Side-chain swaps in a minibinder against a YwqK family antitoxin

The site on this target, a YwqK family toxin-antitoxin system antitoxin from a Marinimicrobia bacterium, posed a problem of mixed chemistry. Its strands and loops set aliphatic and aromatic side chains among charged ones, so a partner had to cover greasy surface while satisfying the polar groups beside it.

Target sequence: MSRGNIKYNHIKVGTLKIEKSVHRNDEYSRTTIYNRSGKVREIKNYKNDKLDGDFEAYWPNGKVHTRGEYKKGCRIGSWSFYNDKGNLIQEEKHDKNS

Starting binder, 86 residues: QLLKIRIYLYPPKDGSEKPLRIDFYQEGKRFKVEVSLYNRKTKKARLLARYNFKSYEEANRKVERIQNSFGSKYFVIVDIFELDFQ

In silico complex, binder last:
């Protein structure tokens, strides 16, 4: 199905730039947060306005802070949390039906 | 045109500092900024300051000053409740 119209919106909030892209008649969207230097701080994916898909968050130095996945607004699968030196400090396991 | 954004500033885990929560929102023709100490266990916030501006740019500069005064090592999470672009 060719519903590939992608729309982008950008707004500056304090020291952050927030980018929202939407496609497939607004069924899917992604929010990306950048710092002032253009480095990614956070990525959230949505389906029908609920968190759905990959989640990533980053320390100011660009190293991963959090990696995981959502389905229908709920965390699923393995979630990993790292310190700002890149060391894994916590893992969570989430049931697909939770 | 509604704007409602919440920014959490989380300190490094080895400090005794509490997270800050910044609520940036439009109410009528005014742009408001609320700064709170956030308790991540109780999920409650204690209001420290509230600012009211006539323009987005003024409110945005206040948010920037708060972020800059908080330092450079903080982890950030952003919740967007409403975002109306033109």
């Amino acid at each position: 199905m060719s519903r590939g119209n992608i729309k982008y919106n950008h707004i500056k909030v304090g020291t952050l730039k927030i980018e929202k892209s939407v496609h497939r008649n607004d069924e899917y969207s992604r929010t990306t947060i950048y710092n002032r230097s253009g480095k990614v701080r956070e990525i959230k994916n949505y389906k029908n306005d609920k968190l759905d898909g990959d989640f990533e968050a980053y320390w100011p130095n660009g190293k991963v802070h959090t990696r995981g996945e959502y389905k229908k607004g709920c965390r699923i699968g393995s979630w990993s949390f790292y310190n700002d030196k890149g060391n894994l400090i916590q893992e969570e396991k989430h049931d697909k039906n939770s | 045109q509604l704007l409602k954004i919440r920014i959490y500033l989380y300190p490094p885990k080895d400090g005794s500092e509490k997270p800050l929560r910044i609520d940036f929102y439009q109410e009528g023709k005014r742009f408001k900024v609320e700064v709170s100490l956030y308790n991540r266990k109780t999920k409650k916030a204690r209001l420290l300051a509230r600012y009211n501006f006539k323009s987005y740019e003024e409110a945005n500069r206040k948010v920037e000053r708060i972020q800059n005064s908080f330092g450079s090592k903080y982890f950030v999470i952003v919740d967007i409740f409403e975002l109306d672009f033109q």

All structures and changes in binding came from computational evaluation of predicted interfaces, and none was measured. Each mutant was made from the best design so far, and all swaps were in the binder.

In the presence of phenylalanine 75 to threonine, valine 78 to tyrosine and isoleucine 80 to valine, predicted binding was greatly diminished. The original fifth-strand residues had covered target Ala57, Trp59, His65, Ile33, Ile18 and Thr31. The mutant could not be placed reliably, and no single swap could be blamed.

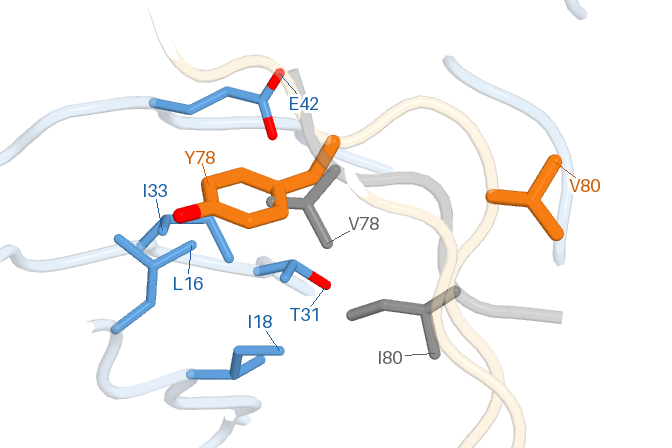
Valine 78 to tyrosine and isoleucine 80 to valine, overlaid on the earlier pose, with old side chains gray, new ones orange and target residues, including Ile18, Thr31 and Ile33, blue. Throughout, dashed lines are the polar contacts of just the one model drawn; the text goes by what most predictions agree on, which may be fewer bonds.

Valine 76 to glycine made the binder bind worse in the model. This fifth-strand valine had only grazed target Leu16 and Glu42, and glycine gained a backbone hydrogen bond to target Arg41. Glycine's flexibility may nonetheless have weakened the strand.

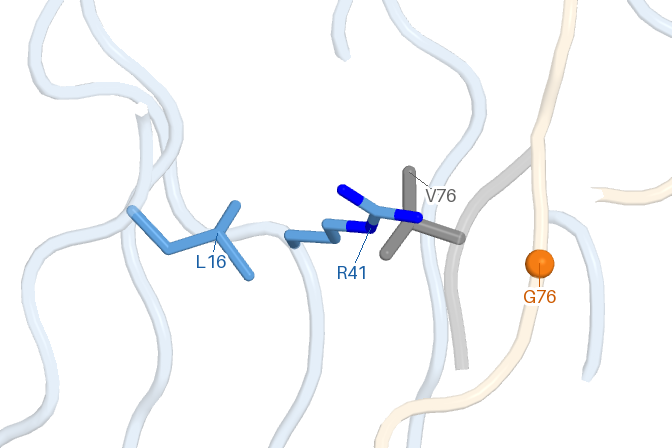
Valine 76 to glycine, near target Leu16 and Arg41.

For predicted binding, combining isoleucine 7 to alanine, glutamine 67 to threonine and lysine 73 to glycine was detrimental. Position 7, in the first strand, lost target Leu16, and the shorter side chain at helix position 67 gave up hydrogen bonds to target Thr15. Either loss could have mattered, whereas loop residue 73 had made little contact.

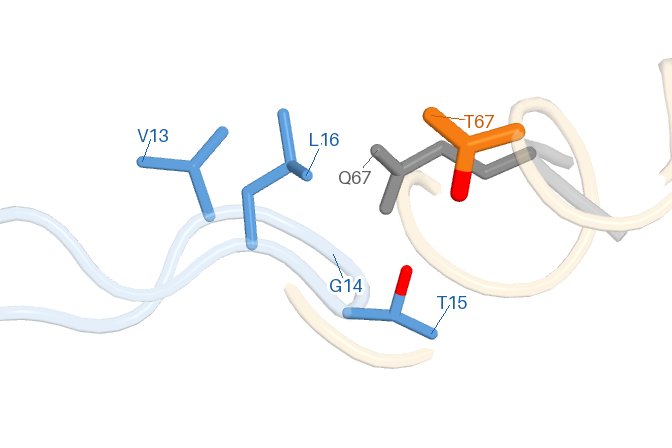
Glutamine 67 to threonine, near target Gly14 and Thr15.

Compared with the best design so far, a mutant with isoleucine 7 to alanine, glutamate 64 to glutamine and tyrosine 74 to phenylalanine was predicted to have much lower affinity. Contact with target Leu16 vanished again, and neutralizing helix position 64 removed a salt bridge to target Arg36. A new backbone hydrogen bond from loop residue Phe74 to target Arg41 did not compensate.

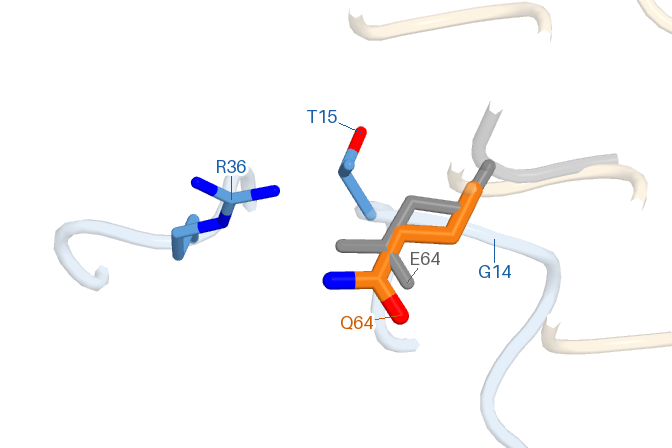
Glutamate 64 to glutamine, near target Gly14, Thr15 and Arg36.

With glutamine 67 to methionine, lysine 73 to glutamate and phenylalanine 85 to leucine in place, the binder was predicted to roughly match the best design so far. Methionine traded hydrogen bonds with target Thr15 for added packing against target Leu16, while loop position 85 let go of target Ile11. Gains and losses may have cancelled.

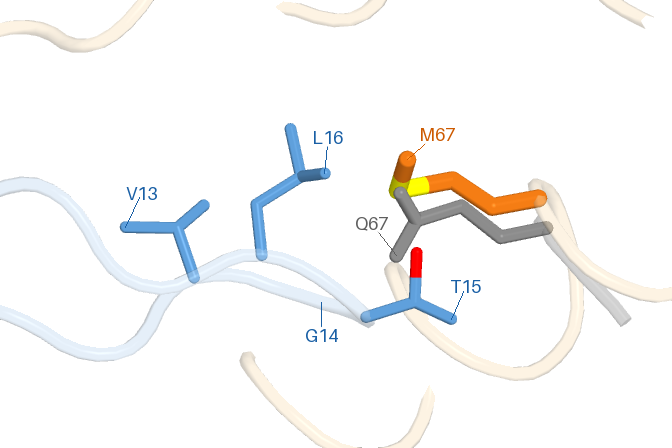
Glutamine 67 to methionine, near target Gly14, Thr15 and Leu16.

Modelled binding appeared diminished in the presence of isoleucine 7 to asparagine, lysine 13 to leucine and leucine 83 to lysine. Polar Asn7 only brushed target Leu16, and loop residue Lys83 lost target Ile11, suggesting a cost from reduced hydrophobic cover. Binder position 13 made no lasting contact in either form.

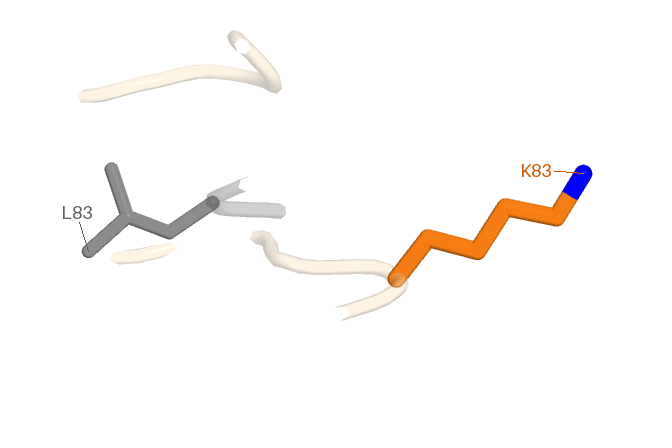
Leucine 83 to lysine, with the old binder overlaid on the new pose and no target residue close enough to draw.

Isoleucine 77 to phenylalanine left the binder binding about as well in the model. Both side chains rested on target Glu42 and Phe55, so this fifth-strand site seemed to accept a ring without rewarding it.

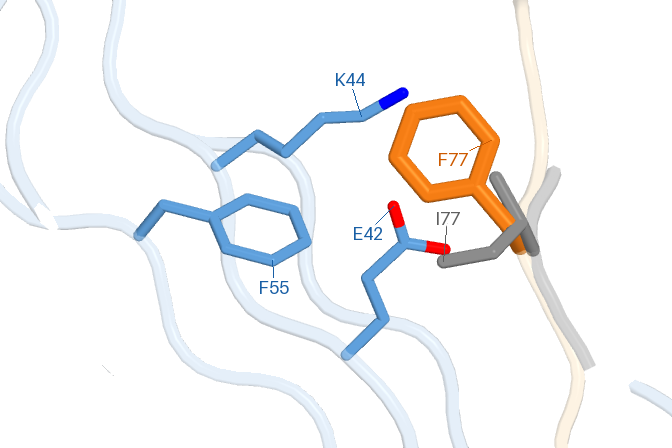
Isoleucine 77 to phenylalanine, near target Glu42, Lys44 and Phe55.

For computed binding, leucine 3 to phenylalanine, phenylalanine 24 to isoleucine and phenylalanine 75 to leucine were together neutral. Among these strand residues, Phe3 gained packing on target Ile11, Ile24 drew back from target Val13, and Leu75 kept target His65 but lost Ala57 and Trp59. Added cover in one place perhaps offset losses elsewhere.

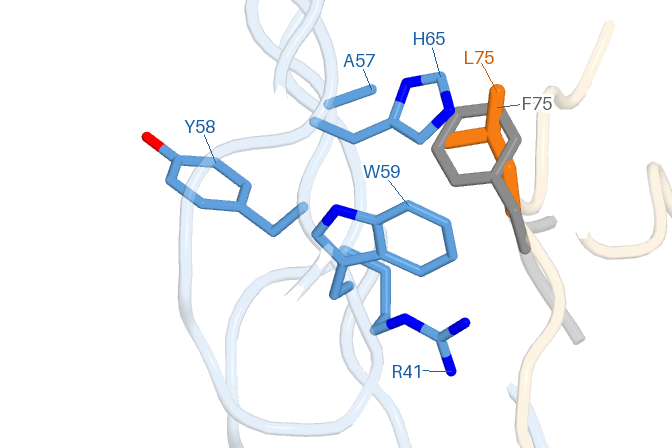
Phenylalanine 75 to leucine, near target Ala57, Trp59 and His65.

Isoleucine 7 to tryptophan was predicted to reduce affinity sharply relative to the best design so far. The indole lay against target Val13 instead of Leu16, suggesting that hydrophobicity alone was insufficient here and that size and shape mattered.

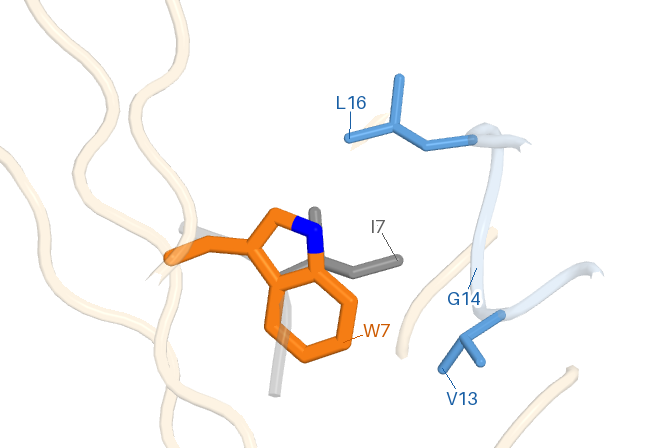
Isoleucine 7 to tryptophan, near target Val13, Gly14 and Leu16.

With phenylalanine 75 to tryptophan in place, the binder appeared to match the best design so far in predicted affinity. Tryptophan stayed on target Trp59 and His65, donating or otherwise forming a hydrogen bond to the latter, but lost target Ala57, apparently an even trade. The starting design remained the one carried forward.

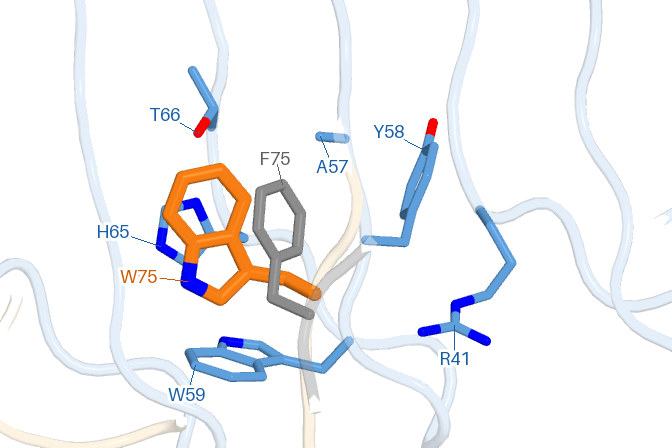
Phenylalanine 75 to tryptophan, near target Ala57, Trp59 and His65.

In the presence of asparagine 60 to serine, predicted binding was enhanced, and this mutant became the best design so far. Serine kept this helix position's hydrogen bond to the backbone of target Gly14 while shedding packing on target Val13, and binder Ile5 gained target Ile11. A smaller hydrogen-bonding side chain may have let the helix sit more comfortably against the target loop.

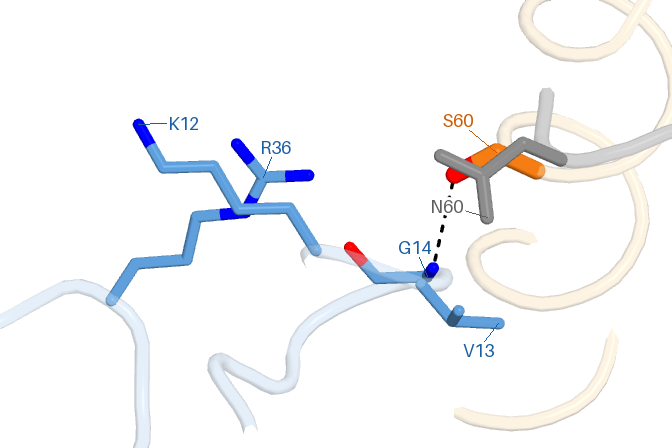
Asparagine 60 to serine, near target Lys12, Val13 and Gly14.

Isoleucine 5 to histidine, tyrosine 56 to serine and glutamate 64 to threonine made the binder bind far worse in the model. First-strand Ile5 had touched target Ile11 and Ile18. On the helix, Tyr56 had hydrogen-bonded to the backbone of target Lys12, and Glu64 had lain against target Gly14 and Thr15. No dependable pose emerged to show what replaced these contacts.

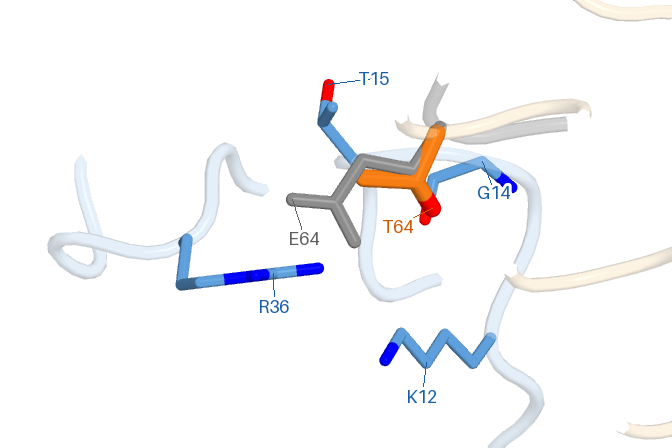
Glutamate 64 to threonine, with target Gly14, Thr15 and Arg36.

For predicted binding, leucine 2 to lysine was neutral, and it was not kept. Neither side chain at this loop position engaged the target consistently, which probably explained the tolerance for charge.

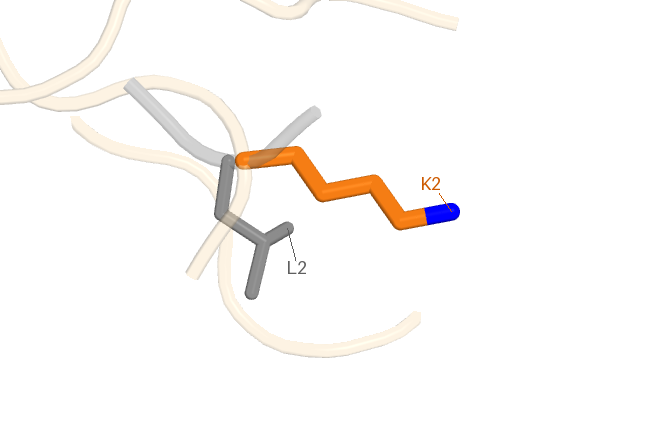
Leucine 2 to lysine, with no target residue close enough to draw.

Serine 60 to glutamate, compared with the best design so far, was predicted to reduce affinity. Glutamate kept the hydrogen bond to target Gly14, packed against target Val13 and Gly14, and formed a salt bridge with target Lys12, so the contacts did not explain the decline. Fitting a long, charged side chain here may have cost more than it returned.

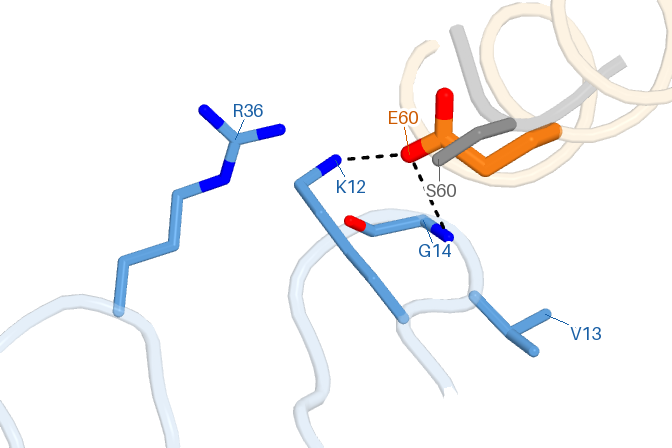
Serine 60 to glutamate, near target Lys12, Val13 and Gly14.

With asparagine 52 to serine, tyrosine 56 to glutamine and isoleucine 80 to valine in place, the binder was predicted to outbind the best design so far, and all three swaps were carried forward. Position 56 exchanged its hydrogen bond to the backbone of target Lys12 for packing on target Ile11, and binder Ser60 picked up a bond to that backbone. Position 80 shifted from target Ile18 to Thr31 as binder Val78 took up Ile18, while fourth-strand position 52 made no stable contact. Smaller side chains may have allowed a better overall fit, but no swap was tested alone.

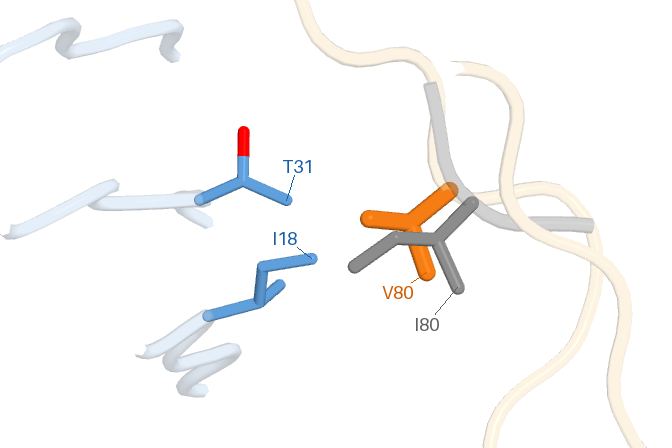
Isoleucine 80 to valine, near target Ile18 and Thr31.

In the presence of aspartate 79 to tyrosine, modelled binding was diminished. The fifth-strand aspartate had formed a salt bridge with target Lys44, which the uncharged ring hardly touched. Binder Val80 and Leu83 also lost packing.

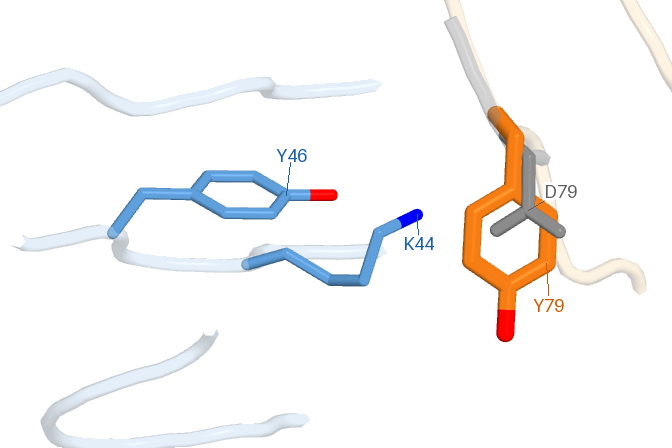
Aspartate 79 to tyrosine, near target Lys44 and Tyr46.

Isoleucine 5 to serine made predicted binding far worse. Isoleucine had spanned target Ile11 and Ile18, and the mutant had no trustworthy placement. A small hydroxyl side chain presumably could not cover that greasy patch.

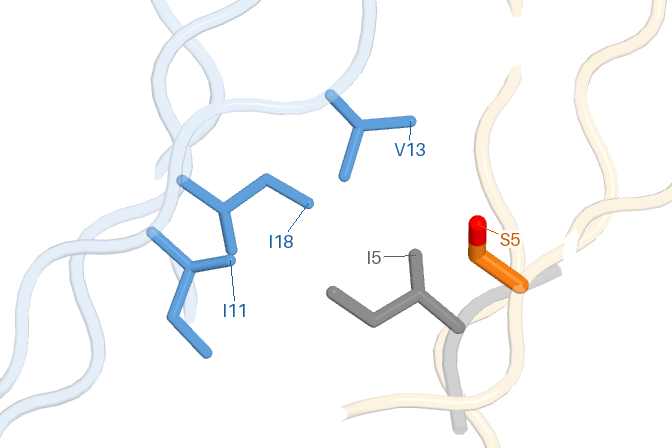
Isoleucine 5 to serine, with target Ile11, Val13 and Ile18.

For computed binding, aspartate 79 to threonine was strongly detrimental. The salt bridge to target Lys44 disappeared, as did one between binder Lys73 and target Asp84. Since both a large and a small neutral replacement fared poorly, lost charge was the likely common cause.

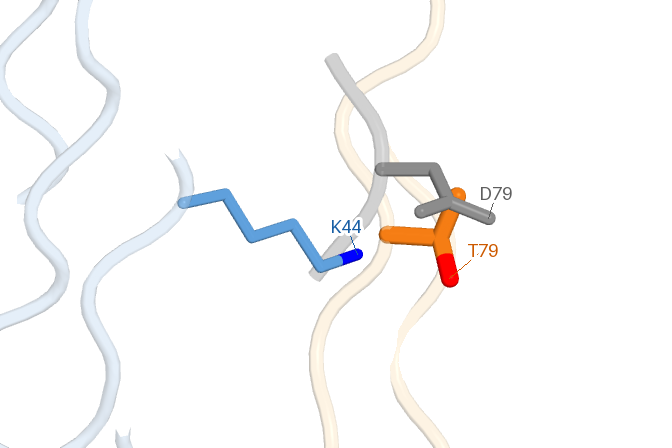
Aspartate 79 to threonine, near target Lys44.

Valine 76 to leucine was expected to reduce affinity compared with the best design so far. Leucine pressed on target Leu16 and Arg41, which valine had only skimmed, but binder Ile7, Ser60 and Lys73 each lost a contact. Together with the glycine result, this suggested a preference for a compact, beta-branched residue suited to a strand.

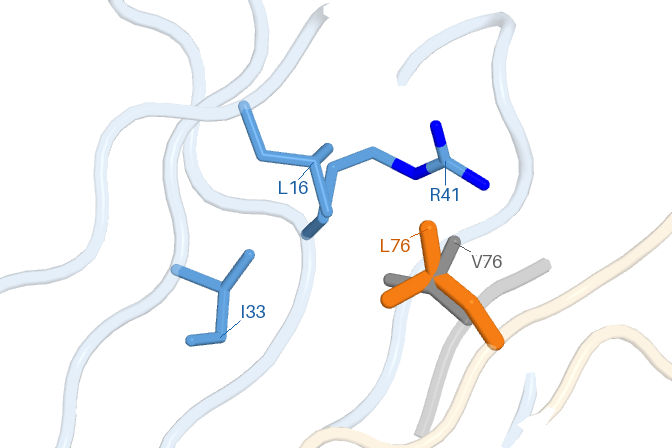
Valine 76 to leucine, near target Leu16, Ile33 and Arg41.

The best design overall carried asparagine 52 to serine, tyrosine 56 to glutamine, asparagine 60 to serine and isoleucine 80 to valine. It was predicted to bind far better than the start, with a confidently modelled interface.

Final sequence: QLLKIRIYLYPPKDGSEKPLRIDFYQEGKRFKVEVSLYNRKTKKARLLARYSFKSQEEASRKVERIQNSFGSKYFVIVDVFELDFQ

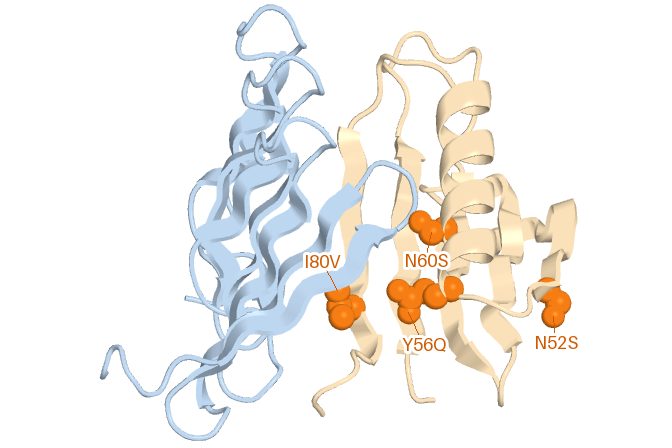
The whole final complex, with the target pale blue, the binder pale orange and side chains that differ from the start as orange spheres.

The predictions favored medium-sized aliphatic side chains at binder positions 5 and 7, covering target Ile11, Val13, Leu16 and Ile18. On the helix, they favored a small hydrogen-bonding residue at 60 against the target backbone at Lys12 and Gly14. Binder Glu64 paired with target Arg36 and binder Gln67 bonded to target Thr15, though neither was changed alone. Along the fifth strand, the predictions favored valine at 76 and a negative charge at 79 facing target Lys44, beside the backbone hydrogen bonds of binder Val78. Binder Ser52, Gln56 and Val80 were supported only as a set.

Binder positions 75 and 77, on the target's aromatic residues, accepted larger rings without predicted gain. The swaps the predictions disfavored were a small polar residue at 5, a bulky ring at 7, glutamate at 60, glycine or leucine at 76, and loss of the charge at 79.